The target is a bacterial DUF960 domain-containing protein.

Target sequence: MFDKSNRYMTKGIQQEIPLELQLFMWNCIDKLKEQENKVDYLQVFEITEHRADDIFYQIIEHSQEVPEYNKTYKVCSKKVVNAKVFVIDDETHSTMLLAQEY

Starting minibinder sequence: QPLRRLSRAEMREILREVARLFAEQARDPRSGRYVSLTEVLREVYRKFGITDRDFNDGMRRHSSLFNDPAAFREVFQ

This is the structural model for those sequences.
Amino acid sequence: MFDKSNRYMTKGIQQEIPLELQLFMWNCIDKLKEQENKVDYLQVFEITEHRADDIFYQIIEHSQEVPEYNKTYKVCSKKVVNAKVFVIDDETHSTMLLAQEY
Amino acid sequence: QPLRRLSRAEMREILREVARLFAEQARDPRSGRYVSLTEVLREVYRKFGITDRDFNDGMRRHSSLFNDPAAFREVFQ
């Protein structure tokens, strides 16, 4: 599930989500797979803005339903992003897309 | 195959190349509605003579490139 050989992102992701966040989110899935946990076909990322002093960060909440998993990260980004992102495995490919594109 | 432990400087250059090729693929009209992360990474791996295992190790050991502002600016500015 989420094999590295067939990973795609929509044009919507490319347009709305900075590359650094895209790479980070794929890495979160890889870390989850390395923990030998069951990986759900649907991975959910909630991206919200966070500002501390003069430093600008994004808060990324990575979750899946079964088994339940939730972890929050603070990540640098080139721009403000408030978005919900899905990564979906369909047995042959996995695709990162905006929730609105589902 | 032995693991190549990427330095921070090597990881920085690798990530810069990922960004460049990703932008090129996004502008390619033949890509359709999707961008292939797999193809971008495969080309970068070939260019730098590294494996996916090497890259993943580098991502883990140099995670500060994503959450330390100074390191982040050097890669993703």

All structures and binding outcomes here are computed predictions, untested by experiment.

Binder N67 lies in a loop and only grazes the target's Y57, K74 and C76. What does N67L, which makes this polar residue hydrophobic, do?

Prediction: Computed binding stays about the same, so the starting design is kept. The leucine rests against target V75, while binder A26 loses its backbone hydrogen bond to target K11. The gain and loss may offset each other, or both may matter little.

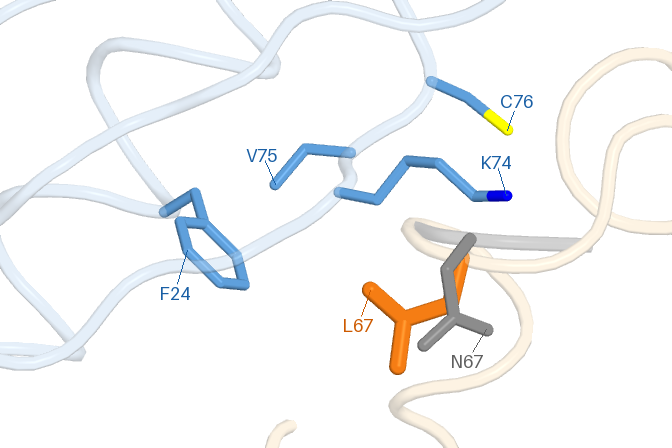
Close-up of N67L with target F24, K74, V75 and C76, showing the old side chain in gray, the new one in orange and target residues in blue. Here and below, any dashes link polar atoms that lie close in one sampled model; the text goes by what most predictions agree on, which may be fewer bonds.

In helix 3, binder F66 lies against target E20, L23 and F24 and shares a backbone hydrogen bond with target C76. How does F66M fare?

Prediction: The modelled interface deteriorates sharply, and phenylalanine stays. Methionine keeps the E20 contact and the backbone bond but loses L23 and F24. Elsewhere, one contact appears and others disappear, including hydrogen bonds to target N6 and K11. In this pose, a flexible chain probably covers the hydrophobic patch less well than a broad ring.

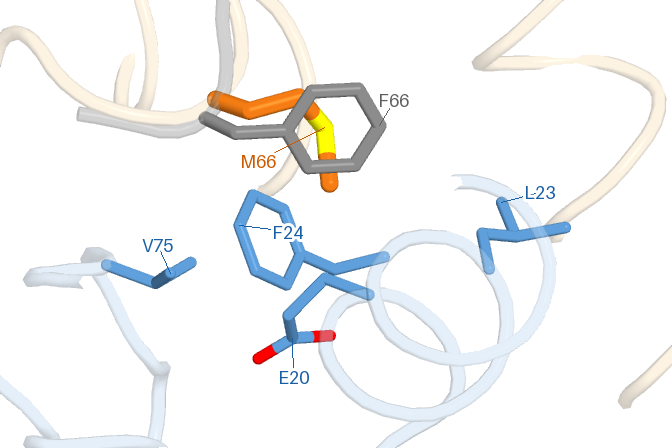
F66M shown with target E20, L23, F24 and V75.

Binder F22, in helix 1, contacts target M9, Q14, L19 and Q22. What happens when F22A trims the ring to a methyl group?

Prediction: Computed binding goes up, making this the best design so far. Alanine merely brushes Q14, and binder T38 loses its hydrogen bond to target N6, but binder V35 now settles against target M9. The ring may have been crowding this part of the interface despite its many contacts.

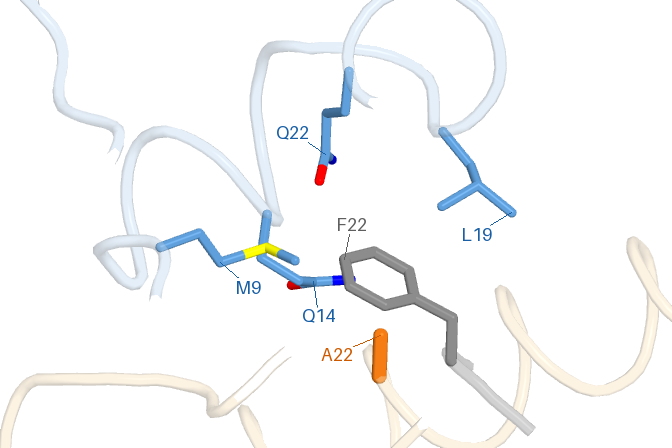
F22A shown with target M9, Q14, L19 and Q22.

With F22A in place, the binder's loop residue N67 makes only glancing contact with target K74 and C76. What is the effect of N67G, which removes its side chain?

Prediction: The modelled interface improves, and N67G is carried forward. Glycine itself only skims C76, but the binder sits differently. Binder F55 now meets target L23, and binder A71 meets target F24 and Y73. Binder P69 and F72 both leave target C76, and F72 also leaves target S77. Since leucine brought no gain here, the benefit plausibly comes from glycine's backbone freedom, which could let the neighbouring helices settle onto hydrophobic surface.

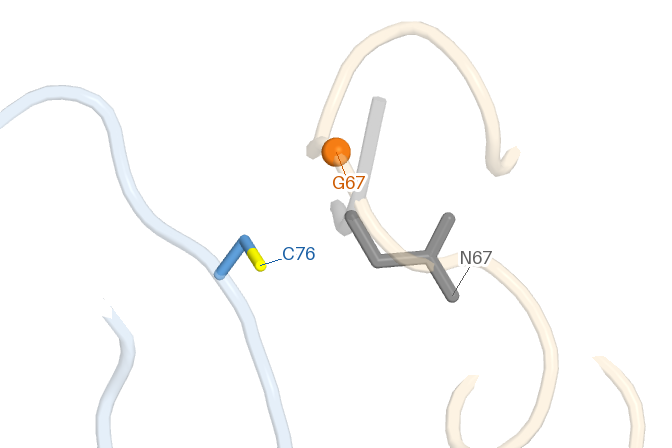
N67G beside target C76, with the old binder superimposed on the new pose.

Binder E74, in helix 4, leans on target K31 and forms a salt bridge with target K71. How does the uncharged replacement E74M compare?

Prediction: The mutation is predicted to be neutral and is not kept. The salt bridge disappears, and M74 makes a backbone hydrogen bond to K31. The charge pair seems dispensable, as salt bridges exposed to water often are.

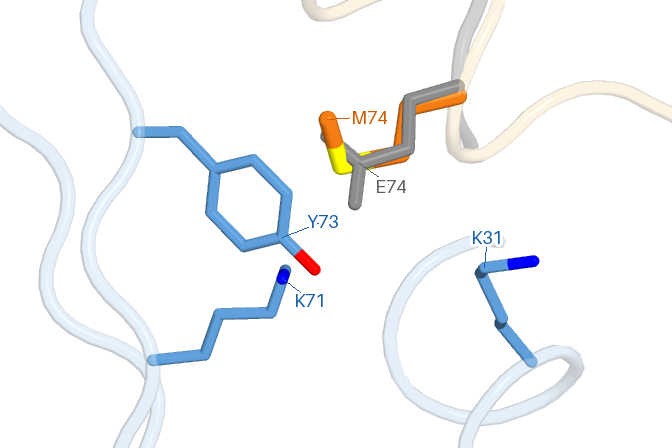
E74M shown with target K31, K71 and Y73.

E74D keeps the negative charge that binder E74 presents to target K31 and K71, but shortens its reach. What follows?

Prediction: Computed binding is essentially unchanged, and E74 remains. Aspartate forms salt bridges with both lysines, plus a backbone hydrogen bond to K31. Together with the methionine variant, this suggests that charge pairing here has little net influence.

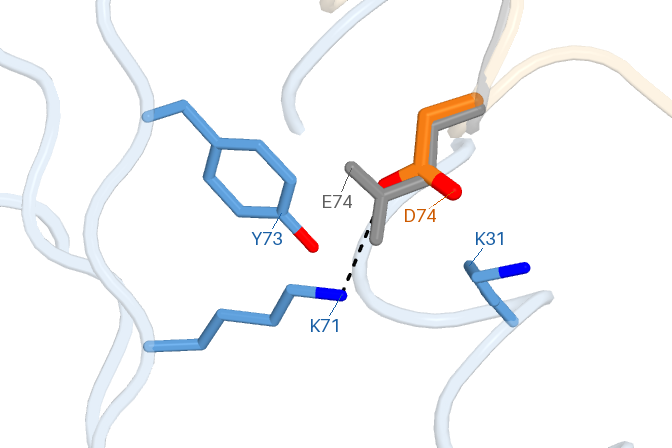
E74D shown with target K31, K71 and Y73.

Binder T38, in helix 2, hydrogen-bonds to the backbone of target K4 and R7, touches target S5, and also pairs its own backbone with that of R7. What does the longer polar side chain of T38Q do?

Prediction: Computed binding goes down steeply, so threonine is retained. Glutamine keeps only the S5 contact, and farther away binder F55 and A71 lose their hold on target L23, F24 and Y73. Threonine's hydroxyl sits close to the main chain, which probably suits a snug fit against the target backbone. Glutamine's amide may reach too far to substitute.

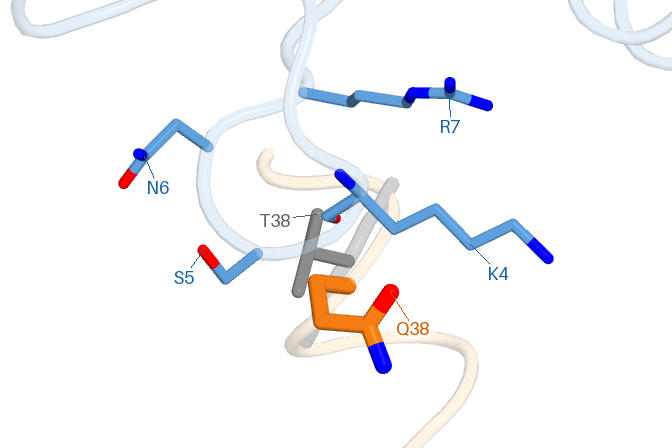
T38Q shown with target K4, S5, N6 and R7.

In helix 3, binder N56 is only just within reach of target K4 and N27. How does lengthening it through N56Q affect the design?

Prediction: The modelled interface holds steady, and the mutation is set aside. Glutamine's contact with both residues is just as faint. Binder E74 gains a backbone hydrogen bond to target K31, while binder A71 slips off target F24. The extra length apparently finds no useful partner.

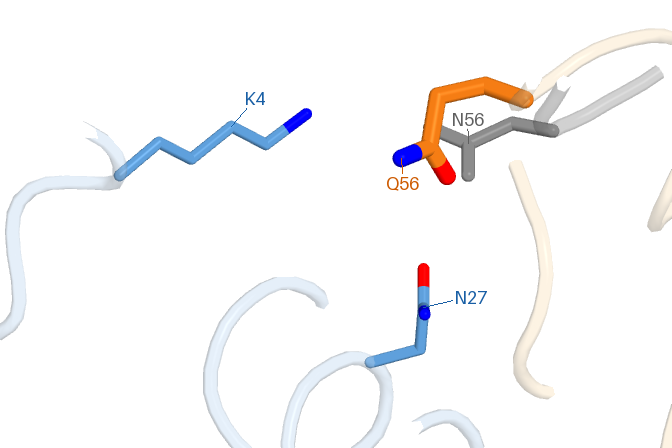
N56Q shown with target K4 and N27.

What if N56M instead puts a nonpolar side chain at this binder position, where asparagine skims target K4 and N27?

Prediction: This variant is also predicted to be neutral, so N56 stays. Methionine grazes the same two residues, and nothing else shifts. The position appears too loosely engaged for its polarity to count.

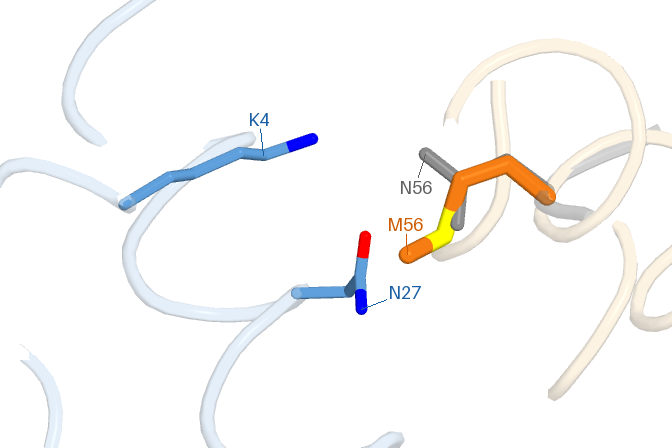
N56M shown with target K4 and N27.

Binder F72, in helix 4, sets its ring against target E20, F24 and V75. What is the result of the polar substitution F72Q?

Prediction: Computed binding hardly moves, and the best design so far keeps F72. Glutamine has no lasting contact with the target, so the contacts do not explain why the change is tolerated.

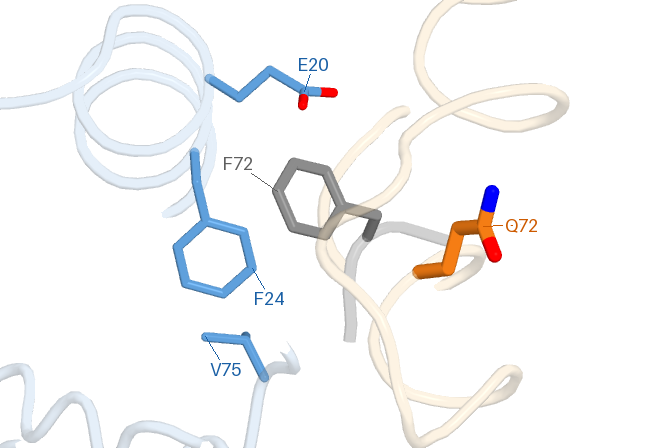
F72Q shown with target E20, F24 and V75.

On the binder's strand, Y34 lies across target Y8, T10 and T95. How does Y34R, exchanging an aromatic residue for a positively charged one, turn out?

Prediction: The modelled interface is about as good as before, and tyrosine is kept. Arginine still lies against Y8 and T95, loses T10, and adds a hydrogen bond to T95. Its long chain and flat guanidinium group can probably stand in for much of the ring's surface.

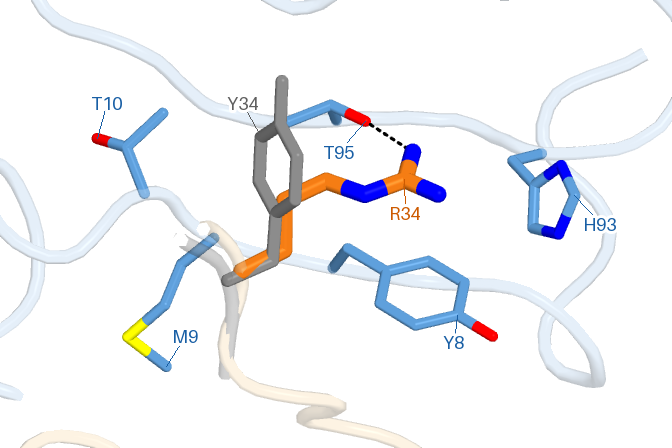
Y34R shown with target Y8, M9, T10, H93 and T95.

In the best design so far, binder F66 in helix 3 rests only against target E20. What does F66R do in this setting?

Prediction: The change is predicted to be neutral and is not adopted. Arginine just grazes target C76, while binder L15, M59 and S63 take up contact with E20, the serine through a hydrogen bond. Binder A71 loses target F24. The contrast with F66M probably reflects the different background: the ring no longer covers target L23 and F24, so there is less to lose.

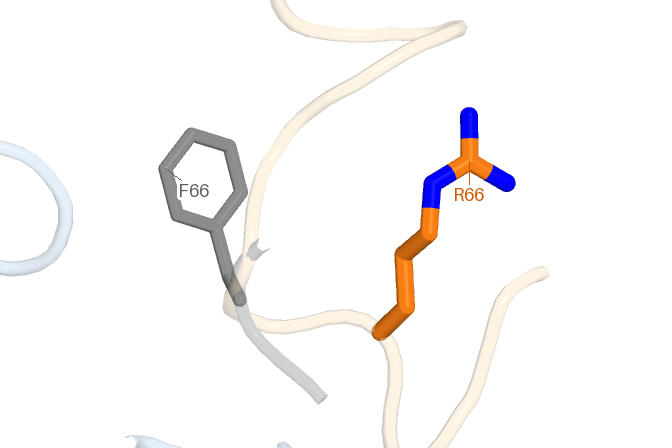
F66R with the old binder superimposed on the new pose and no target residue near enough to draw.

Binder A22, in helix 1, has only a light contact with target Q14. What comes of A22N, which introduces a medium-sized polar group?

Prediction: Computed binding goes down, and alanine stays. Asparagine reaches target M9, but binder F55 parts from target L23, and binder A71 from target F24 and Y73. Both phenylalanine and asparagine touch M9 and fare worse than alanine, suggesting that bulk here interferes with how the rest of the binder sits.

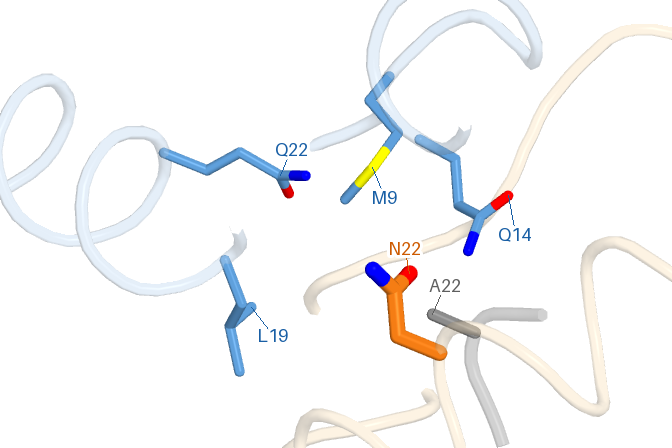
A22N shown with target M9, Q14, L19 and Q22.

Binder P69, in helix 4, has no persistent contact with the target at this stage. How does the design respond to P69S?

Prediction: The mutation is predicted to be beneficial and joins F22A and N67G in the best design so far. Serine does not engage the target either, so contacts offer no explanation. One possibility is that releasing proline's backbone constraint helps the helix adopt a favorable shape.

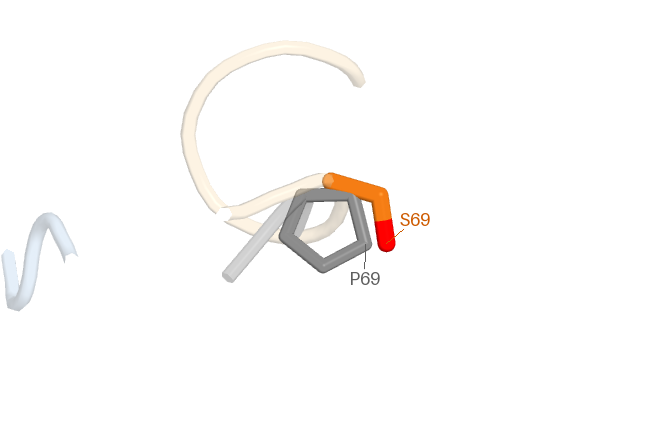
P69S, with no target residue near enough to draw.

Binder V75, also in helix 4, nestles among target F24, N27, C28 and Y73. What does shrinking it with V75A do?

Prediction: The modelled interface deteriorates, so valine is retained. Alanine reaches only F24. Valine's branched hydrophobic side chain probably fills a recess between the target's helix and strand that a lone methyl group leaves partly empty.

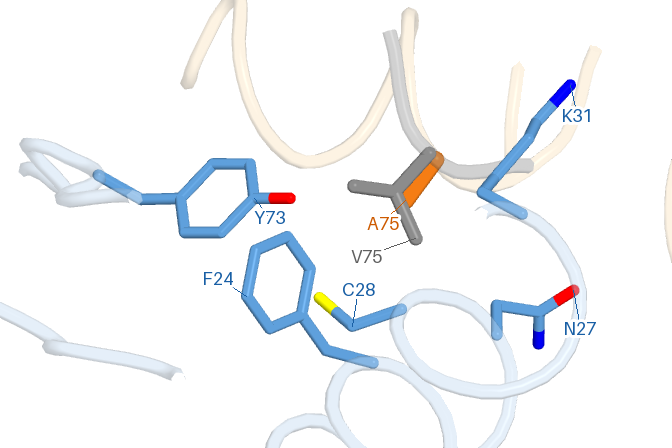
V75A shown with target F24, N27, C28, K31 and Y73.

In helix 1, binder A23 lightly brushes target Q14. What is the effect of enlarging it with A23L?

Prediction: Computed binding remains level, and the mutation is left out. Leucine makes the same marginal contact with Q14. Unlike extra bulk at neighbouring position 22, its added carbons seem neither to engage nor to obstruct the target.

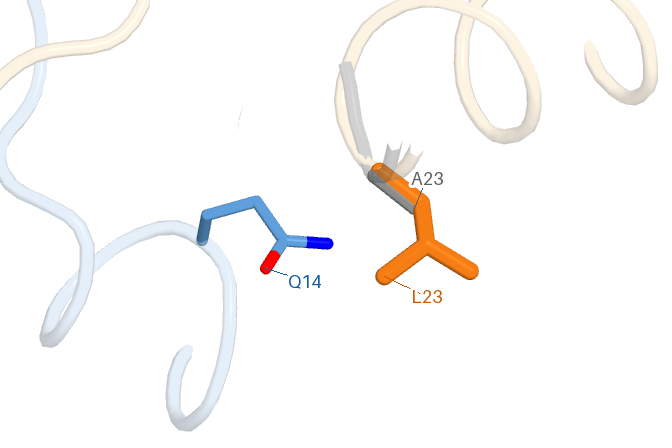
A23L shown with target Q14.

Binder L37, in helix 2, shares a backbone hydrogen bond with target R7 and sits against target R7, M9, L23 and W26. How does the similarly sized but polar L37N fare?

Prediction: The substitution is predicted to be neutral, and leucine stays. Asparagine preserves the backbone bond and the R7 and M9 contacts. It gives up L23 and W26, but touches target Y8 and hydrogen-bonds to the M9 backbone. This polar interaction may compensate for the lost hydrophobic contact.

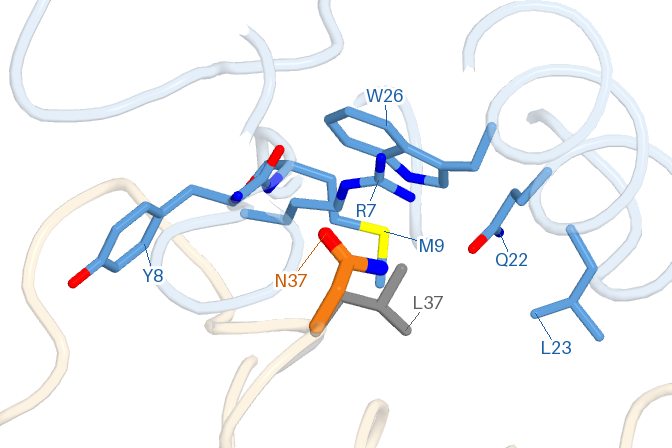
L37N shown with target R7, Y8, M9, Q22, L23 and W26.

With P69S now present, binder N56 in helix 3 still only skims target K4 and N27. What does N56M do in this background?

Prediction: The modelled interface shows no appreciable change, and asparagine is kept. Methionine grazes N27 alone. As with the earlier variants here, the side chain seems to contribute little.

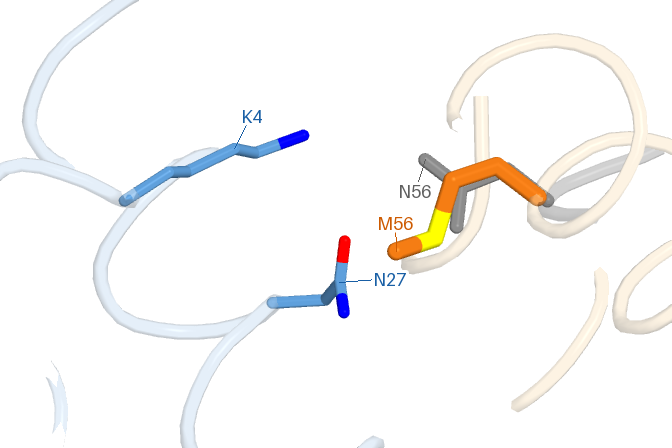
N56M shown alongside target K4 and N27.

The best design overall carries F22A, N67G and P69S. Its predicted binding is far better than that of the starting design, and its interface is modelled with confidence.

Final sequence: QPLRRLSRAEMREILREVARLAAEQARDPRSGRYVSLTEVLREVYRKFGITDRDFNDGMRRHSSLFGDSAAFREVFQ

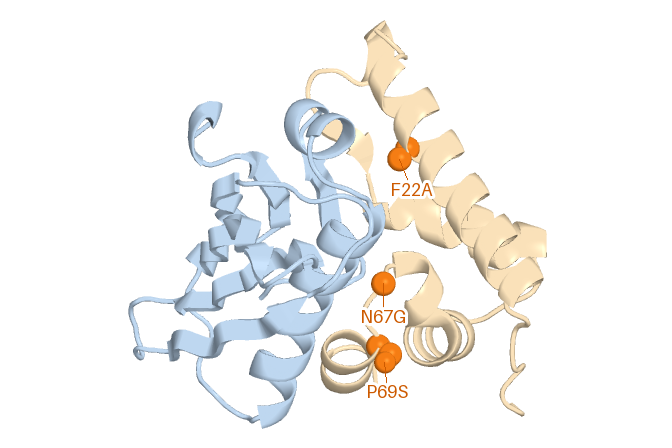
The whole final complex, with the target in pale blue, the binder in pale orange and the side chains that differ from the start as orange spheres.

The predictions favor a binder that fits closely along the target's K4 to K11 segment. Binder V35 and L37 pair their backbones with target M9 and R7, and binder T38 adds hydrogen bonds from a short hydroxyl-bearing side chain. Binder position 34 accepts tyrosine or arginine, and position 37 leucine or asparagine. The other main contact area surrounds target L23 and F24 and is covered by hydrophobic binder residues F55, M59, A71, F72, V75 and F76. Within it, valine is preferred to alanine at binder position 75, whereas the ring at 72 is replaceable.

The predictions also favor a small alanine at binder position 22, glycine at 67 and serine over proline at 69, though these make little or no direct contact. The substitutions tried at binder positions 23, 56 and 74 offer no computed gain. The binder changes to avoid are glutamine at 38, larger side chains at 22, trimming the valine at 75, and replacing the ring at 66 in a pose where it covers target L23 and F24.